Mutating an antibody Fv against a Reyranella DUF6854 protein

The target is a DUF6854 domain-containing protein from Reyranella.

Target sequence: MTVTVVTRWTTPDAAASTAIAKRSKALWMKNGALDVRLNQIFTGPDTGNWLFIVVFADMAAYAKSFSTVSGSPDLQALLAENAKVGAVMHERMLLVGADI

Starting Fv, with the heavy chain (HC) and light chain (LC) each numbered sequentially: VH: EVQLQQSGAELVKPGASVKLSCKASGYTFTDYDIHWVKQRPGRGLEWIGRIDPFYSYAKYNLKFKSKATLTVDKPSSTAYMQLSSLTSEDSAVYYCARYRMNRRSPLDYWGQGTTLTVSS VL: QAVVTQESALTTSPGETVTLTCRSSTGAVTTDNGANWVQEKPRHLFTGLIGGTSNRVPGVPARFSGSLIGNKAALTITGAQTEDEAIYFCALLYDDDYVFGGGTKLTVL

Co-folded model of the target and the binder:
Amino acid sequence: MTVTVVTRWTTPDAAASTAIAKRSKALWMKNGALDVRLNQIFTGPDTGNWLFIVVFADMAAYAKSFSTVSGSPDLQALLAENAKVGAVMHERMLLVGADI
Amino acid sequence: EVQLQQSGAELVKPGASVKLSCKASGYTFTDYDIHWVKQRPGRGLEWIGRIDPFYSYAKYNLKFKSKATLTVDKPSSTAYMQLSSLTSEDSAVYYCARYRMNRRSPLDYWGQGTTLTVSS
Amino acid sequence: QAVVTQESALTTSPGETVTLTCRSSTGAVTTDNGANWVQEKPRHLFTGLIGGTSNRVPGVPARFSGSLIGNKAALTITGAQTEDEAIYFCALLYDDDYVFGGGTKLTVL
């Protein structure tokens, strides 16, 4: 079963935050992510907000990747850059895939 | 079982700084935010800010942004709040509380509080 | 700067239903305000009851329920008990910042 981490963000500068997200994708892909996506909410609650989505093969892959990346200088630098842009992380969710 | 164990009472002089701690146990520390709340007699509760321990990502009430600094130590599952440039207005009981980072969640477990007294 | 307003005090009797309210100065309370209810008992004993308007913390008695009533968040205690005598705080989210109400002192006689 896949495990997916979703964070929801606002940003006053989408171009700057998108560039930071591209570098964050490279970091996660190097550290065991199956896929990383950036989506803007088009309709519904929080329209215009951004979702940064990281997919892992299973709970073990998730746990290993996060233990490596969460304390890394590279991640902290990216978070600091996004804060300078004025981006704010509002929510974080962990999704467990269902077999369908 | 979930517990948030806060550091003991502090008596400090005006102008000093203090660092209060909140040690979490009984759950995966990085899966929840820690919120900090100030209580003064007759003044109710004031929200200070929150920290996501996984990212070390903090967000502050604007009123406290120059007063409080939130940090975590992941290996010890401990959240910290540093209060700077202390005045008598900072005399209060301070609480940490656990929160799953979404607006559907309760502030479910609370620490026992740390009493801070700022006295000249 | 939002203000959250609660009744200062309410009195009820064992077995009665009592409703505490939580009003926002900025308008109607919605589910986006993620209403939280917290109980304070003597010696600074804080216990979470409800989050996200209606989501009960596991282990909280079923007599505690949260809802939206009119333009307010509400905490309803169905069949109040003497141990429910406490101070009840609500908190509302405004752009991911919580603002607490002043608290309601509930007396159970």

All structures here are predicted, and every verdict on binding is computed from them rather than measured.

The first candidate carries HC Y57T. In the starting design, our initial baseline, Tyr57 of CDR-H2 lies against target Met89 and hydrogen bonds to its backbone. Predicted affinity falls sharply. The mutant cannot be placed on the target with confidence, so there are no new contacts to inspect. Threonine keeps a hydroxyl but is probably too short to do the tyrosine's work.

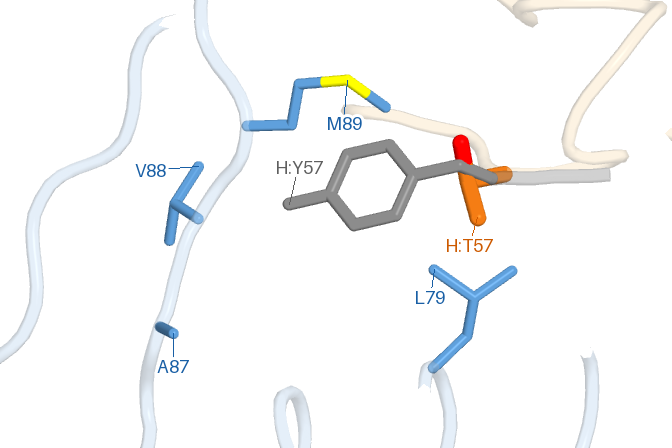
HC Y57T, with the old side chain in gray, the new one in orange, and target Leu79, Ala87, Val88 and Met89 in blue. Dashes in these pictures mark polar contacts in a single prediction; the text follows the consensus of the predictions, so the two can differ.

HC Y99K changes a CDR-H3 tyrosine that has no consistent contact with the target. Predicted affinity rises greatly, and this becomes the baseline. Lys99 makes no consistent contact either. Elsewhere, HC Tyr57 now meets target Trp9, and HC Arg103 loses a backbone hydrogen bond to target Glu91. The loop may settle differently, but the contacts do not explain so large a gain.

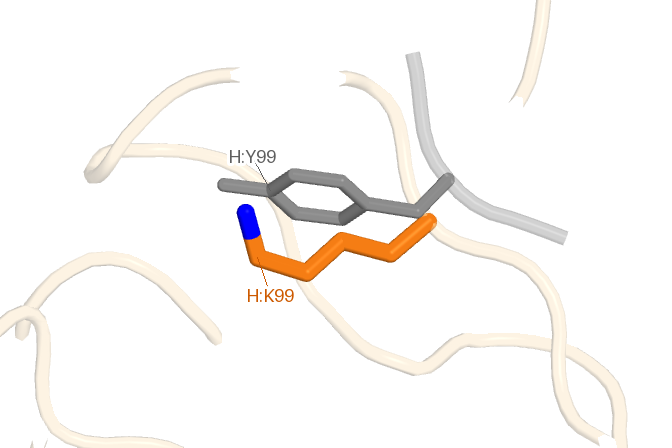
HC Y99K, with no target residue near enough to draw.

Next comes HC M101F, also in CDR-H3. Met101 rests along target Met89, His90 and Glu91, and its backbone hydrogen bonds to that of target Arg92. Predicted affinity falls. Phe101 keeps these contacts and adds packing against Arg92, but HC Tyr57 leaves target Trp9 and LC Asp96 leaves target Val88. A rigid ring may fit here only by shifting its neighbors.

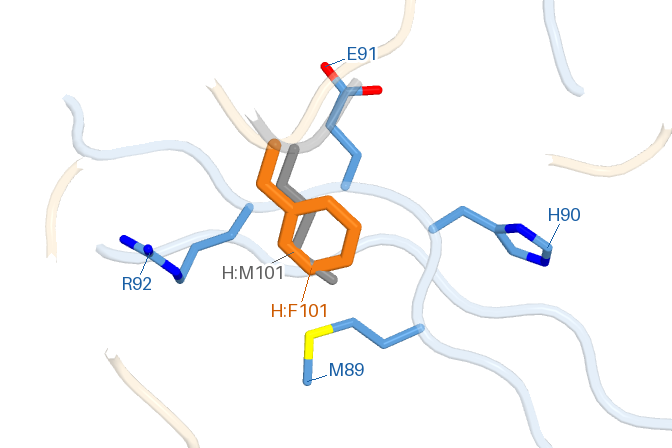
HC M101F beside target Met89, His90, Glu91 and Arg92.

HC K59S shortens a CDR-H2 lysine that leans on target Val88. The result is a fall in predicted affinity. Ser59 has no lasting contact with the target, and LC Asp96 also loses touch with Val88. Lysine's long hydrocarbon stem probably supplies nonpolar packing that serine cannot.

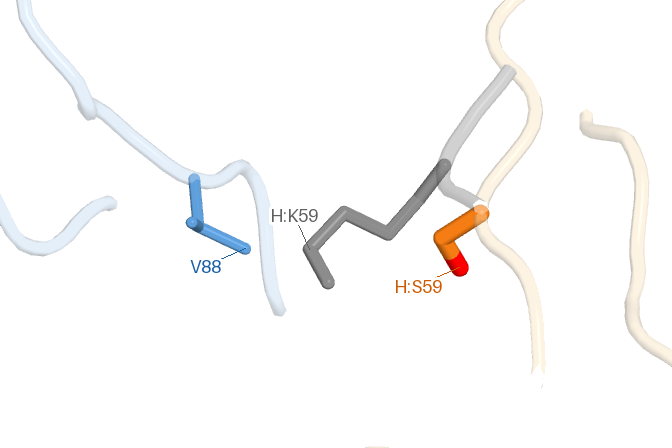
HC K59S beside target Val88.

The following candidate pairs HC D52G with LC D96K. Asp52, in CDR-H2, forms a salt bridge with target Arg92, while Asp96, in CDR-L3, touches target Val88 and His90 and hydrogen bonds to the latter. Predicted affinity falls steeply, and no reliable bound arrangement emerges. Losing the salt bridge is a plausible cause, but we cannot separate it from the LC charge reversal.

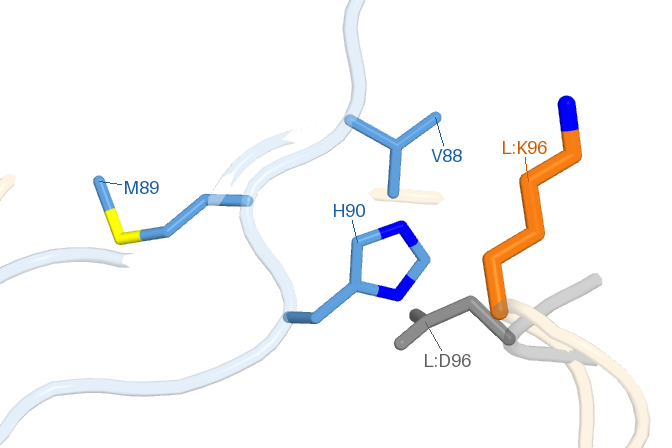
LC D96K near target Val88, Met89 and His90.

HC M101N puts a short amide in place of the methionine that lines target Met89 to Glu91 and bonds to the backbone of Arg92. There is a large fall in predicted affinity. Asn101 touches only Glu91, the backbone bond is gone, and LC Asp96 loses its hydrogen bond to target His90. This suggests that nonpolar packing at this position holds the two backbones together.

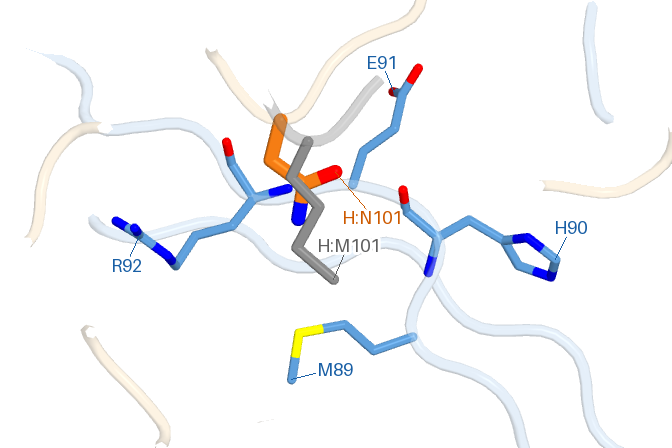
HC M101N alongside target Met89 through Arg92.

Now consider HC F54L with HC R100L. Phe54, in CDR-H2, sits against target Tyr62, Phe66 and Arg92, whereas Arg100, in CDR-H3, has no regular partner on the target. Predicted affinity rises strongly, and both mutations join the baseline. Leu54 still meets Phe66 and Arg92 and gains a backbone hydrogen bond to target Ser70. Leu100 finds no regular partner, but HC Met101 adds packing against Arg92. The smaller residue at 54 may let its loop sit closer, or removing the charge at 100 may help CDR-H3. Neither mutation is tested alone.

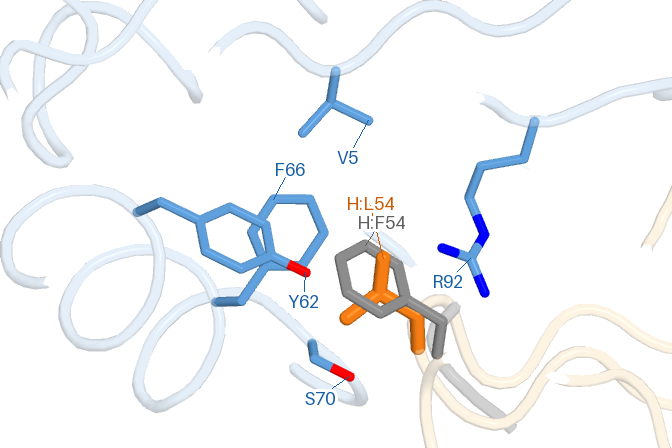
HC F54L among target Val5, Tyr62, Phe66, Ser70 and Arg92.

HC Y57V and HC M101L come together. Tyr57 contacts target Trp9 and Met89 and bonds to the Met89 backbone, while Met101 spans target Met89 to Arg92. Predicted affinity falls far below the baseline. Val57 reaches only target Leu79. Leu101 keeps the backbone bond to Arg92 and most of the packing, and HC Arg104 gains a salt bridge to target Glu91. The lost tyrosine contacts look the likelier cause, though leucine may contribute.

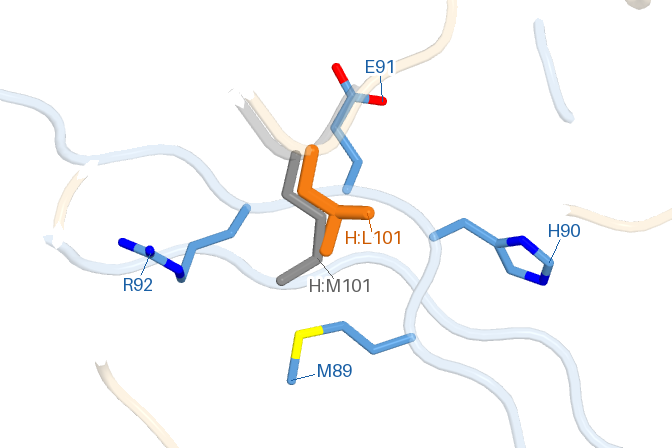
HC M101L next to target Met89, His90, Glu91 and Arg92.

LC D96G removes the CDR-L3 side chain that touches target Val88 and hydrogen bonds to target His90. Predicted affinity rises, so the glycine is carried forward. Gly96 only grazes His90, while HC Tyr57 gains contact with target Leu79. Perhaps the aspartate's hydrogen bond does not repay the cost of stripping water from its charge, or glycine lets the loop relax.

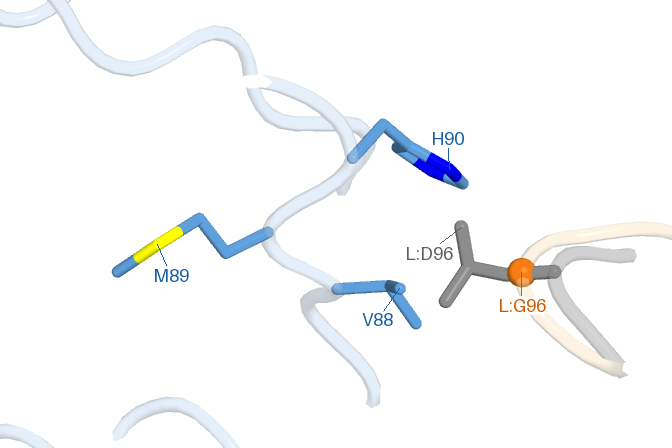
LC D96G near target Val88, Met89 and His90.

Another candidate combines HC Y55E with LC D95S. Tyr55, in CDR-H2, nestles among target Val5, Thr7, Phe66, Met89 and Arg92, with a backbone hydrogen bond to Gln76. Asp95, in CDR-L3, just brushes target Val88 and His90. Predicted affinity falls heavily. Glu55 keeps Phe66 and the Gln76 bond, reaches target Leu75 and forms a salt bridge with Arg92, but gives up Val5, Thr7 and Met89. Ser95 still brushes His90, and HC Thr30 loses its backbone hydrogen bond to Arg92. A charge in this largely nonpolar pocket probably costs more than the salt bridge returns, although the LC mutation may share the blame.

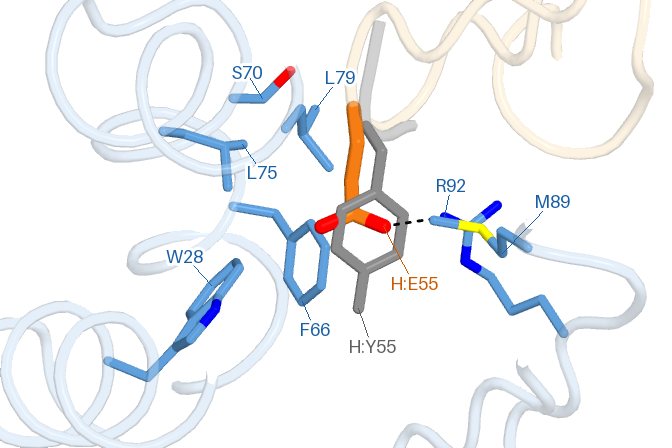
HC Y55E among target residues including Phe66, Leu75, Met89 and Arg92.

HC T30I with HC Y55H alters that same pocket tyrosine, along with the CDR-H1 threonine whose backbone bonds to target Arg92. Predicted affinity holds about level, and the baseline stays. Ile30 keeps its bond, as a main-chain interaction can. His55 retains target Phe66, Met89 and the Gln76 bond but loses the other packing. New hydrogen bonds, from HC Asp31 to Arg92 and from HC Lys74 to the Phe66 backbone, may compensate.

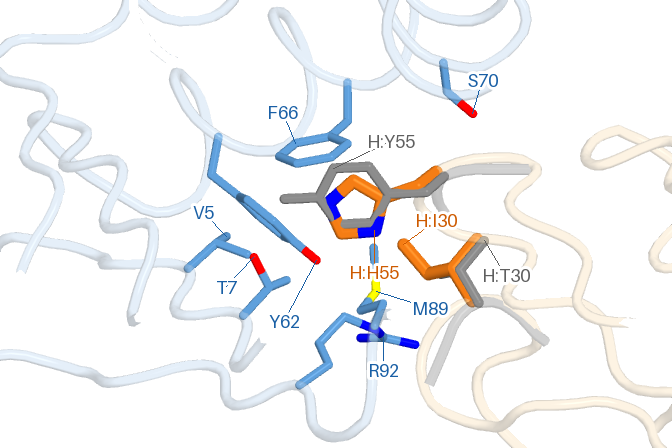
HC Y55H and HC T30I with target residues including Phe66, Met89 and Arg92.

HC Y55L, on its own, puts an aliphatic side chain where the tyrosine meets target Val5, Thr7, Phe66, Met89 and Arg92. Predicted affinity is essentially unchanged, and the mutation is not kept. Leu55 contacts target Trp28, Phe66 and Met89 and preserves the backbone bond to Gln76. The pocket apparently does not require an aromatic ring.

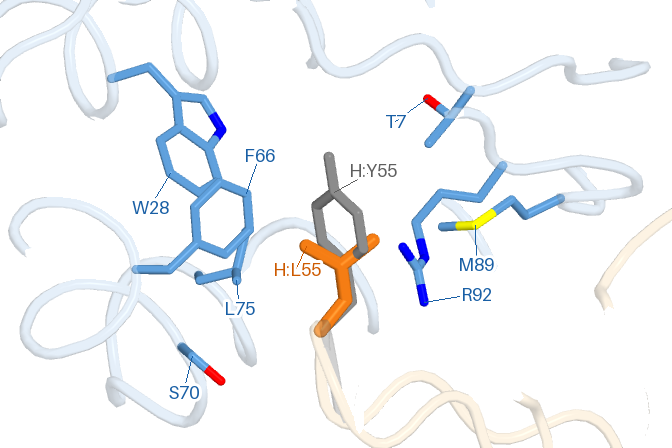
HC Y55L among target residues including Trp28, Phe66 and Met89.

HC D31N neutralizes a CDR-H1 aspartate in only glancing contact with target Arg92. Little changes in predicted affinity, and the baseline keeps Asp31. Asn31 is just as marginal a neighbor of Arg92, so the charge here seems to matter little.

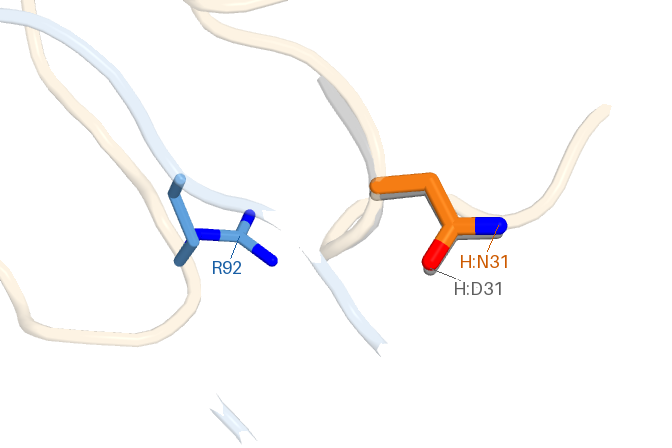
HC D31N near target Arg92.

HC M101L and HC N102K change adjacent CDR-H3 residues. Met101 runs along target Met89 to Arg92, and Asn102 touches target Glu91. Predicted affinity falls by a wide margin. Yet Leu101 and Lys102 keep the same contacts, including the backbone bond to Arg92, so the contacts offer no explanation. Both candidates containing Leu101 fare badly, which hints that branching is unwelcome, but each also carries another mutation.

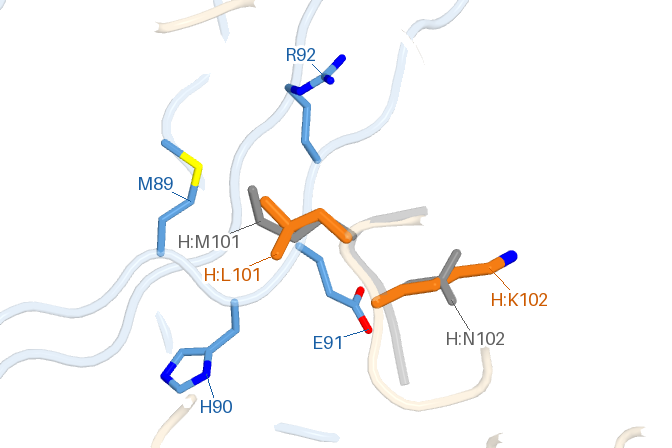
HC M101L and HC N102K alongside target Met89 through Arg92.

HC Y55K introduces a positive charge where the tyrosine lies among target Phe66, Met89, Arg92 and their neighbors. A steep fall in predicted affinity follows, with no dependable placement of the antibody. Lysine would presumably have to bury its charge in nonpolar surroundings, close to the like charge of Arg92.

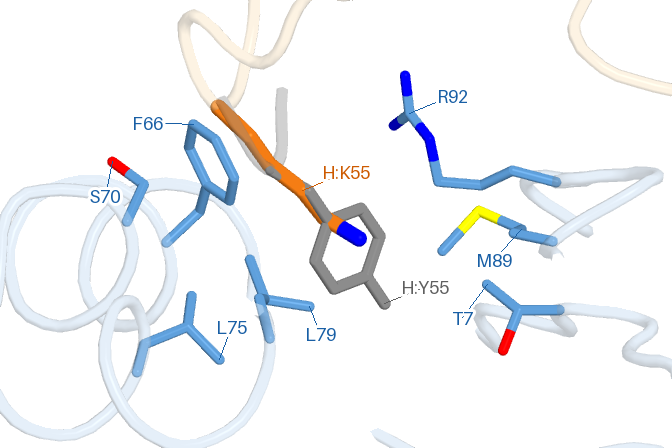
HC Y55K with target residues including Phe66, Leu79, Met89 and Arg92.

HC L54F with HC Y57T restores the original phenylalanine and revisits the threonine. Leu54 contacts target Tyr62, Phe66 and Arg92 and bonds to Ser70, while Tyr57 contacts target Trp9, Leu79 and Met89 and bonds to the Met89 backbone. Predicted affinity falls sharply. Phe54 keeps the packing without the Ser70 bond, Thr57 touches only Leu79, and HC Tyr55 shifts from target Val5 and Phe66 toward Leu75 and Leu79. Since Y57T alone is so damaging in the starting design, it probably accounts for much of this loss.

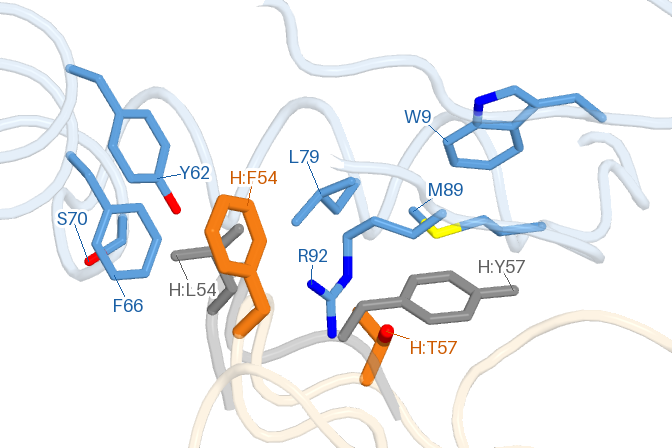
HC L54F and HC Y57T with target residues including Trp9, Phe66, Ser70 and Met89.

HC Y55R places arginine at the site where tyrosine touches target Val5, Thr7, Phe66, Met89 and Arg92. Predicted affinity falls greatly, and the bound arrangement is too uncertain to read. As with lysine, a buried positive charge near Arg92 is the likely problem.

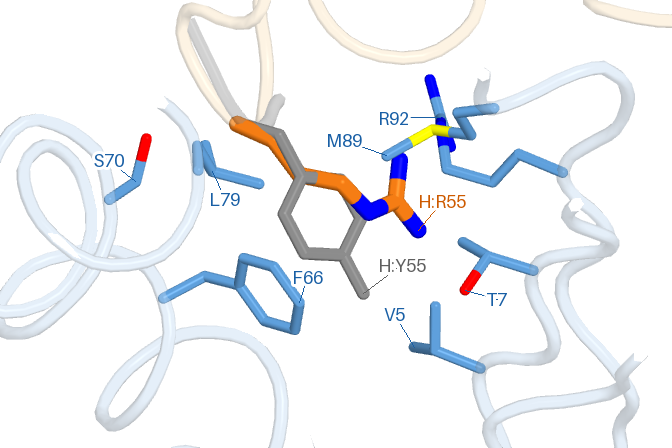
HC Y55R laid onto the baseline's pose, with target residues including Phe66, Met89 and Arg92.

The best design overall carries HC F54L, HC Y99K, HC R100L and LC D96G. Its interface is predicted with confidence, and its predicted affinity is far above that of the start.

Final sequences: VH: EVQLQQSGAELVKPGASVKLSCKASGYTFTDYDIHWVKQRPGRGLEWIGRIDPLYSYAKYNLKFKSKATLTVDKPSSTAYMQLSSLTSEDSAVYYCARKLMNRRSPLDYWGQGTTLTVSS VL: QAVVTQESALTTSPGETVTLTCRSSTGAVTTDNGANWVQEKPRHLFTGLIGGTSNRVPGVPARFSGSLIGNKAALTITGAQTEDEAIYFCALLYDGDYVFGGGTKLTVL

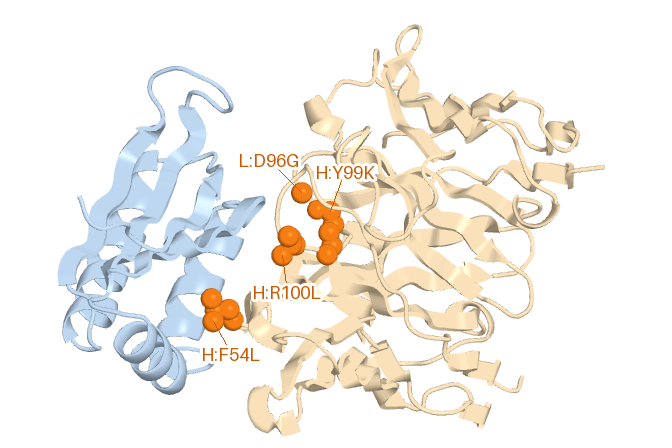
The whole final complex, with the target pale blue, the binder pale orange, and side chains that differ from the start as orange spheres.

Taken together, the predictions favor a binder that holds the target strand from Val88 to Arg92 with CDR-H2 and CDR-H3. At HC 57 they favor tyrosine, long enough both to pack against target Met89 and to bond to its backbone. At HC 101 they favor flexible, nonpolar methionine over phenylalanine and especially over asparagine. HC 59 appears to need a long side chain to reach target Val88. The salt bridge from HC Asp52 to target Arg92 looks worth keeping, although it is never tested alone.

In the pocket by target Phe66, the predictions favor a sizeable uncharged residue at HC 55, where tyrosine, leucine and histidine (the last tested with HC T30I) do about equally well. They also favor leucines at HC 54 and 100 as a pair, lysine at HC 99 and glycine at LC 96, so positions with little direct contact deserve attention too. Above all, they argue against a charge of either sign at HC 55, a short branched residue at HC 57, and a small polar one at HC 101.